User: The target is an SHSP domain-containing protein from Cytophagales.

Target sequence: MPLIRQLQWDELDLLQGLEVIPTEYDDGAGVQYRVEKQGLVLLISLWPATGVVDVTLTHPAADAILLDLRVAVRGTVRYNNDKRGEYLEFPDCVLVSRLGLGEEEAAFSPNLAGRSMLVAVRPHVSIFFE

Starting antibody Fv, with heavy (HC) and light (LC) chains each numbered sequentially: VH: QVQLQESGPGLVKPSETLSLTCTVSGFSVKFYNFHWVRQAPGKGLEWLGVIVPFGGTSYNTPFTSRLTISVDTSKNQFSLKLSSVTAADTAVYYCAREYNNSLAHWGQGTLVTVSS VL: EIVLTQSPDFQSVTPKEKVTITCRASQSVYKFLHWYQQKPDQSPKLLIKHASTLESGIPSRFSGSGSGTDFTLTINSLEAEDAATYYCQQDYKSPWTFGQGTKLEIK

Reply: Every structure and binding outcome here is a prediction from a modelled interface, not a measurement.

User: What happens with HC F54K plus LC Y92F?

Reply: HC F54, in CDR-H2, rests against target L43 and T56, and LC Y92, in CDR-L3, against target I21. Predicted binding is sharply reduced, with no reliable pose. Putting a charge beside a leucine may be costly, but this pair doesn't separate the two effects.

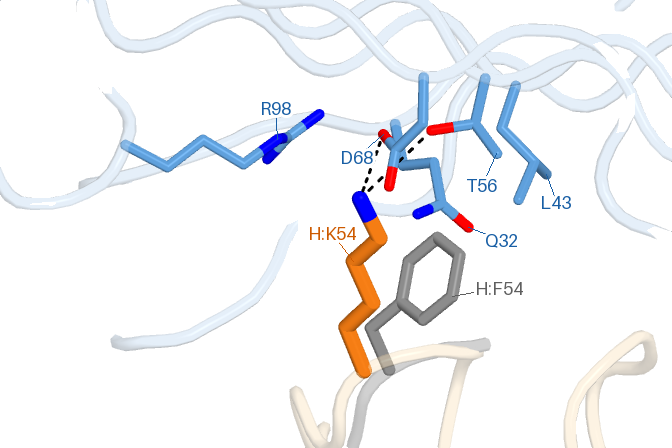
HC F54K near target L43, T56 and D68, with the old side chain gray, the new one orange and target residues blue. Dashes in these pictures mark polar contacts in a single prediction; a bond that most other predictions lack is treated as absent in the text.

User: And HC Y32N?

Reply: This CDR-H1 tyrosine lies against target E36 and P60. Predicted binding is essentially unchanged, so the tyrosine stays. The asparagine hydrogen-bonds to target R34, and HC R97 gains a salt bridge to target E36 while approaching the like-charged R34. Gains and losses probably cancel.

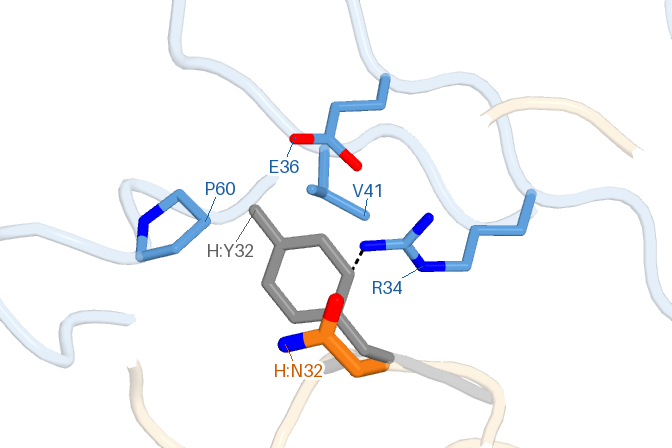
HC Y32N beside target R34, E36 and P60.

User: How about HC N33I with HC T57I?

Reply: HC N33 lies against target R34 and hydrogen-bonds to it, while HC T57 only grazes target Y25 and D26. The variant comes out far behind in the prediction and cannot be placed with confidence. Isoleucine's side chain cannot keep the bond to R34, a plausible cause, though neither substitution is isolated.

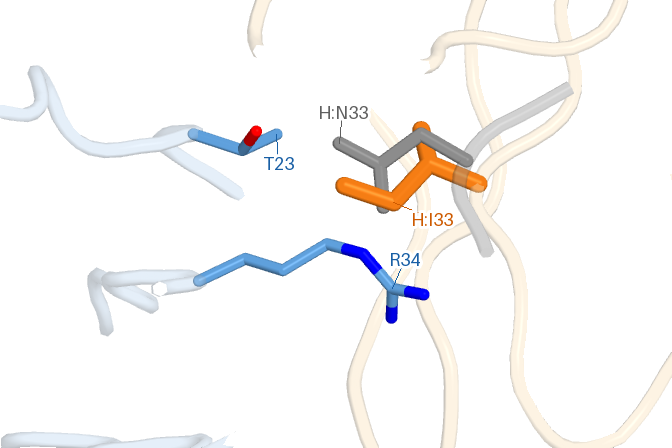
HC N33I with target T23 and R34.

User: What does HC F31M do?

Reply: HC F31, in CDR-H1, nestles among target T58, P60, D63 and I65. The variant is predicted to bind much more weakly, and its pose is uncertain. Flexible methionine probably cannot replace a broad, flat ring there.

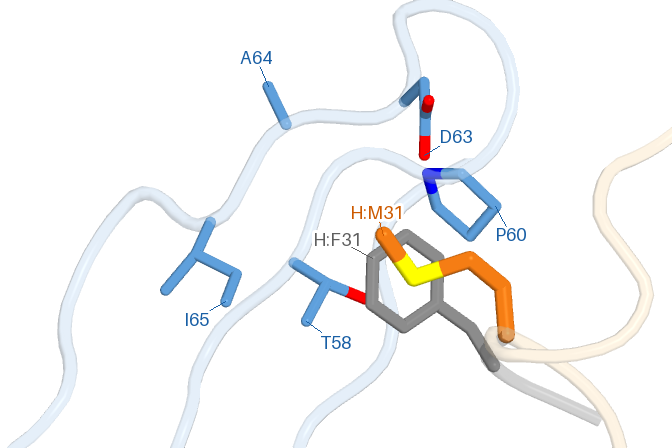
HC F31M among target T58, P60, D63 and I65.

User: And HC S58A together with HC N101R?

Reply: HC S58 hydrogen-bonds to the backbone of target E24, and HC N101, in CDR-H3, skims target V20, R34 and E36. Predicted binding is reduced. The arginine meets target I21 and hydrogen-bonds to T23 and the P22 backbone, but alanine loses the serine's bond. That loss, with thinner packing on target R34, E36 and D63, may outweigh the gains.

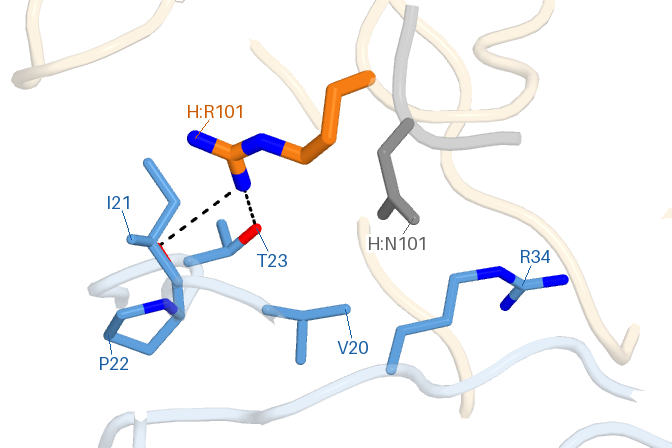
HC N101R near target I21, P22 and T23.

User: What about LC F32L?

Reply: This CDR-L1 ring covers target L15 and I21. The variant falls far behind in the prediction, without a dependable pose. Leucine is also hydrophobic, so the ring's size and shape probably matter.

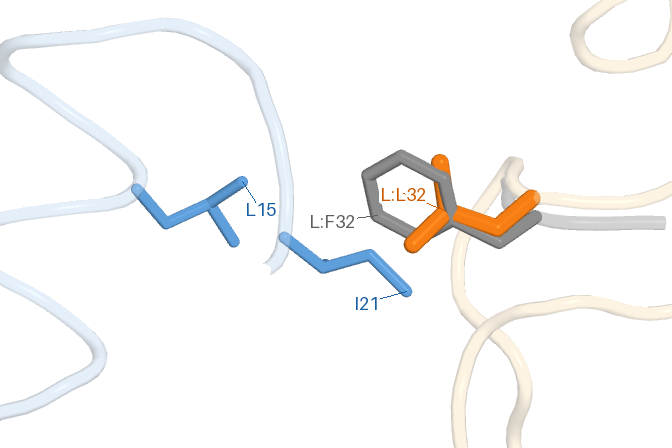
LC F32L beside target L15 and I21.

User: How does HC Y99N fare?

Reply: HC Y99, in CDR-H3, only brushes target E36. Predicted binding is improved, making this the best design so far. The asparagine has no lasting target contact, but HC N101 now lies against target I21 and hydrogen-bonds to its backbone, while some contacts with target R34 and E36 disappear. The smaller residue may let the loop settle differently.

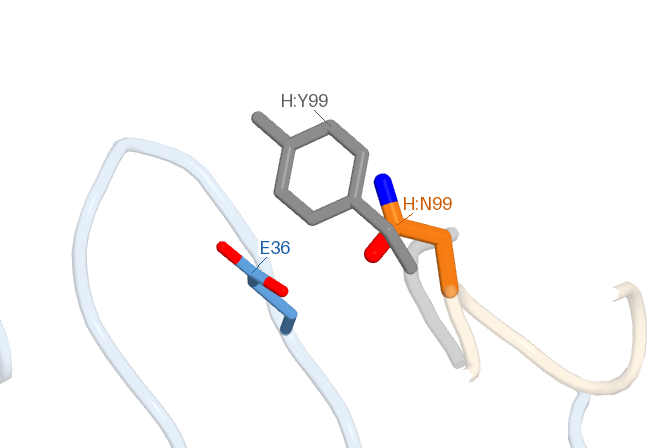
HC Y99N with target E36.

User: With that carried forward, what does HC F54W do?

Reply: The phenylalanine contacts target L43 and T56. With tryptophan, predicted binding is greatly reduced and no convincing pose emerges. The larger ring may not fit this site.

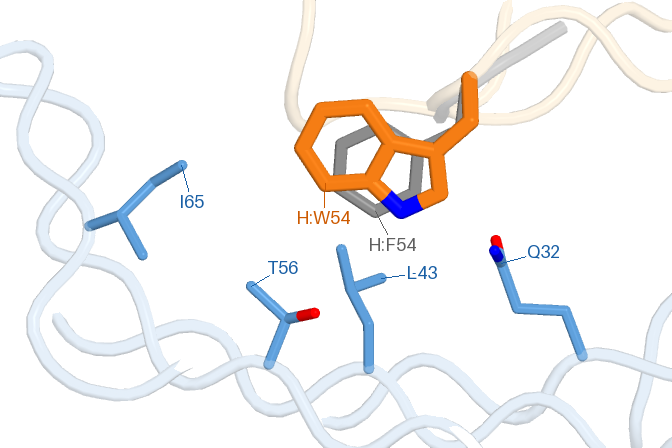
HC F54W near target Q32, L43, T56 and I65.

User: And HC Y32T?

Reply: In the best design so far, HC Y32 leans on target R34 and P60. The variant is predicted to bind far more weakly, with no trustworthy placement. Asparagine was tolerated in the starting design, so a ring isn't always required. Branched threonine may offer neither tyrosine's packing nor asparagine's reach to R34.

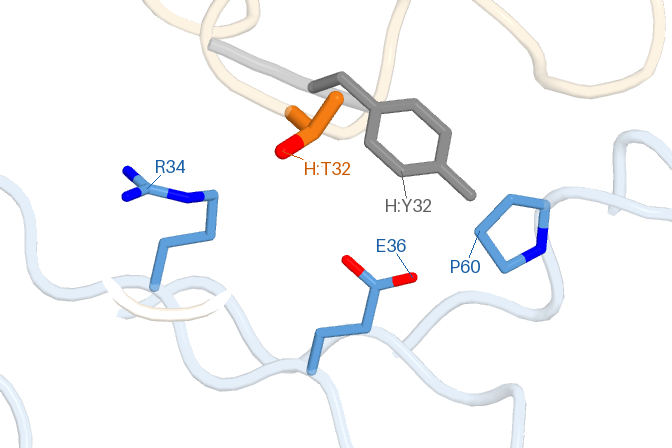
HC Y32T beside target R34, E36 and P60.

User: What about HC N100H plus HC N101Y?

Reply: HC N100 lightly touches target V20, R34 and E36, while HC N101 holds target I21 through packing and a bond to its backbone. The pair comes out well behind in the prediction, its pose unresolved. Bulky tyrosine could disrupt that bond, though the histidine may contribute too.

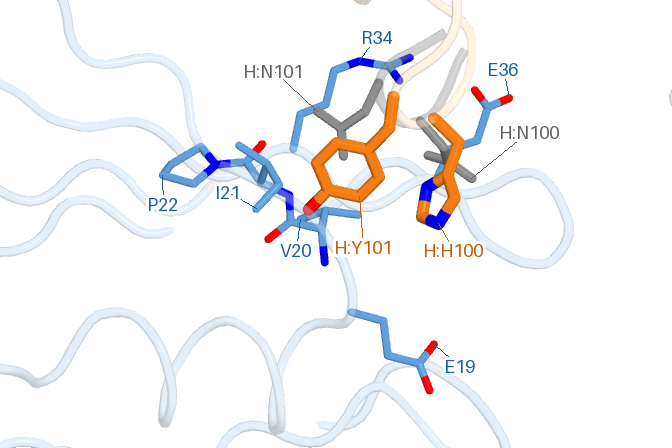
HC N100H and N101Y laid onto the earlier design's pose, near target V20, I21, R34 and E36.

User: What does HC F54K do alone?

Reply: It again replaces the ring on target L43 and T56. Predicted binding is strongly reduced. Lysine hydrogen-bonds to target T56 and forms a salt bridge with target D68, but leaves L43. In this design, the polar contacts apparently don't repay the lost hydrophobic packing.

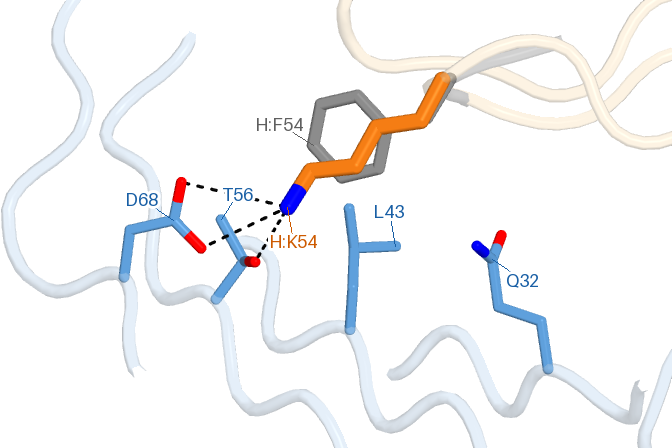
HC F54K with target Q32, L43, T56 and D68.

User: And HC F31W with LC D91E?

Reply: HC F31 sits against target T58, P60, D63 and I65, with its backbone bonded to target R34. LC D91 hardly reaches target I21. This variant comes out ahead in the prediction, and both substitutions are kept. Tryptophan retains the backbone bond and most of the packing, and now hydrogen-bonds to D63, while the glutamate remains peripheral. A broad ring with an NH donor seems the likelier cause, but the pair leaves that unproven.

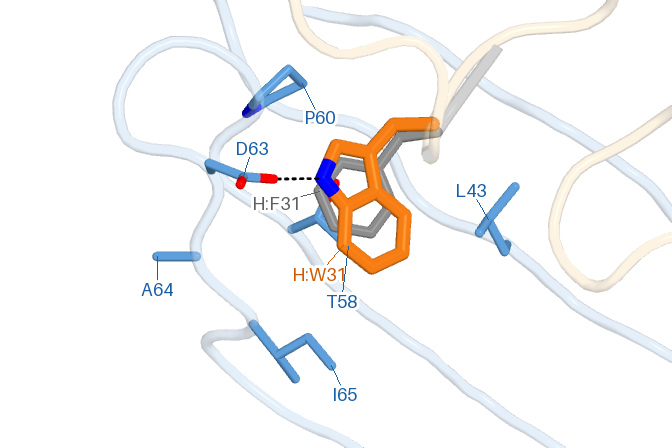
HC F31W among target T58, P60, D63 and I65.

User: How does HC N100H do by itself?

Reply: HC N100 now just grazes target E36. Predicted binding holds about level, so the asparagine stays. Histidine settles against E36 without evident benefit. This points toward HC N101Y as the problem in the earlier pair, although the surrounding design has changed.

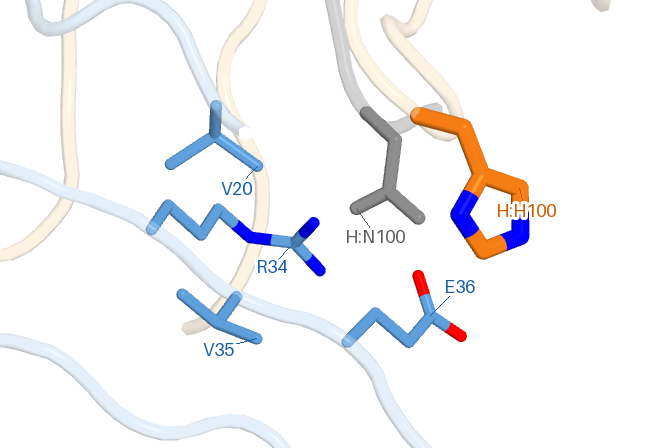
HC N100H near target V20, R34 and E36.

User: What about LC Y92I?

Reply: The tyrosine rests on target I21. Predicted binding is about the same, and the substitution is not kept. Isoleucine scarcely reaches I21, suggesting that this contact contributes little.

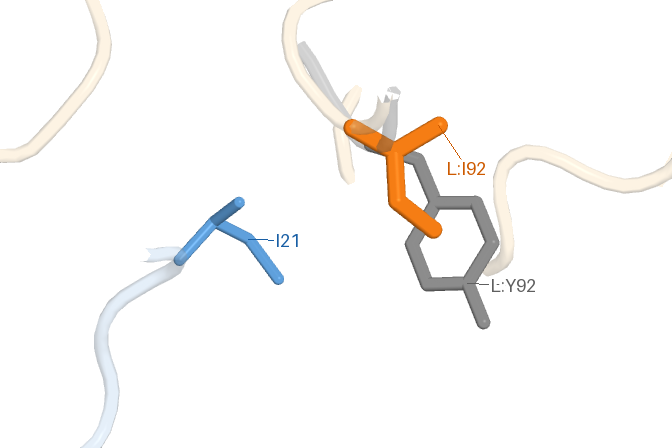
LC Y92I beside target I21.

User: And LC E91S?

Reply: This CDR-L3 glutamate makes only glancing contact with target I21. The variant is predicted to bind more tightly and becomes the best design so far. Serine is just as peripheral, but LC F32 gains contact with target V20. Removing bulk and charge near this hydrophobic patch may help the ring settle.

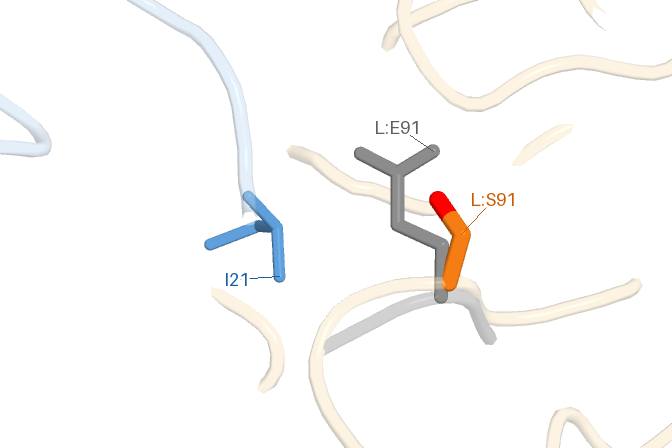
LC E91S with target I21.

User: What happens with HC P53Y?

Reply: This CDR-H2 proline touches target L43, and its backbone hydrogen-bonds to target Q32. Predicted binding is heavily reduced. Tyrosine still meets L43, but the Q32 bond goes, HC F54 leaves L43, and HC S28 loses its bond to target D63. Proline probably holds the loop in a suitable shape.

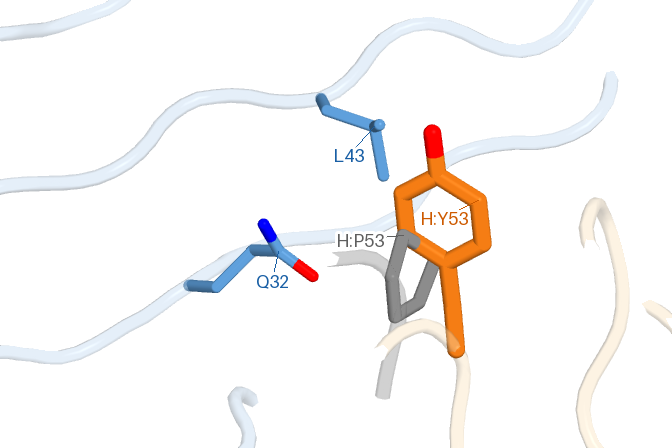
HC P53Y beside target Q32 and L43.

User: How do HC F54K and LC Y92F fare on the best design so far?

Reply: HC F54 still lies on target L43 and T56, and LC Y92 on target I21. This time predicted binding is roughly unchanged, and neither substitution is kept. Lysine bonds to target T56 and pairs with D68, though near the target's positive R98, while LC F92 keeps the I21 contact. HC W31 now reaches L43, perhaps covering for the missing ring, which could explain why lysine was costly only in the earlier designs.

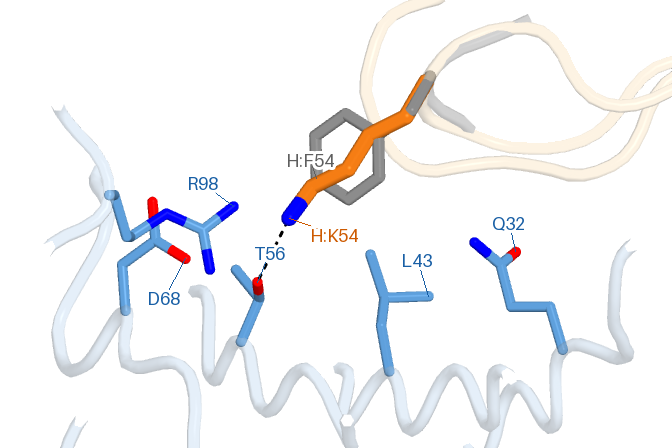
HC F54K near target L43, T56, D68 and R98.

User: Which design is best overall?

Reply: The one carrying HC F31W, HC Y99N and LC D91S, the last by way of glutamate. It comes out far ahead of the start in the prediction, with a confidently modelled interface.

Its sequence: VH: QVQLQESGPGLVKPSETLSLTCTVSGFSVKWYNFHWVRQAPGKGLEWLGVIVPFGGTSYNTPFTSRLTISVDTSKNQFSLKLSSVTAADTAVYYCARENNNSLAHWGQGTLVTVSS VL: EIVLTQSPDFQSVTPKEKVTITCRASQSVYKFLHWYQQKPDQSPKLLIKHASTLESGIPSRFSGSGSGTDFTLTINSLEAEDAATYYCQQSYKSPWTFGQGTKLEIK

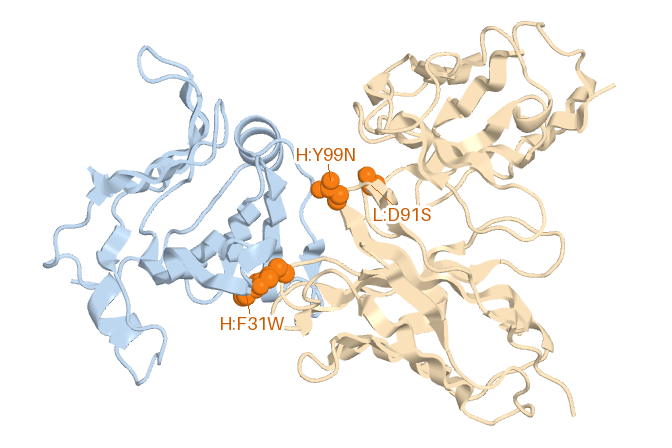
The whole final complex, with the target pale blue, the binder pale orange and side chains that differ from the start as orange spheres.

User: What does this target want from a binder?

Reply: The predictions favor aromatic rings on three patches. HC 31 covers target T58, P60 and I65, where tryptophan also bonds to D63 alongside HC S28 and K30. HC F54 covers target L43 and T56, next to the rigid HC P53. LC F32 covers target L15, V20 and I21.

Around these, they favor tyrosine at HC 32 against target R34 and P60, asparagine at HC 101 bonded to the target's I21 backbone, and small, neutral polar residues at HC 99 and LC 91. HC 100 and LC 92 appear more forgiving.

They weigh against methionine at HC 31, threonine at HC 32, tyrosine at HC 53, tryptophan at HC 54 and leucine at LC 32. Paired substitutions also suggest caution about removing hydrogen-bonding groups at HC 33 and 58 or enlarging HC 101. Lysine at HC 54 is tolerated only in the variant where HC W31 also covers target L43, and even there brings no predicted gain.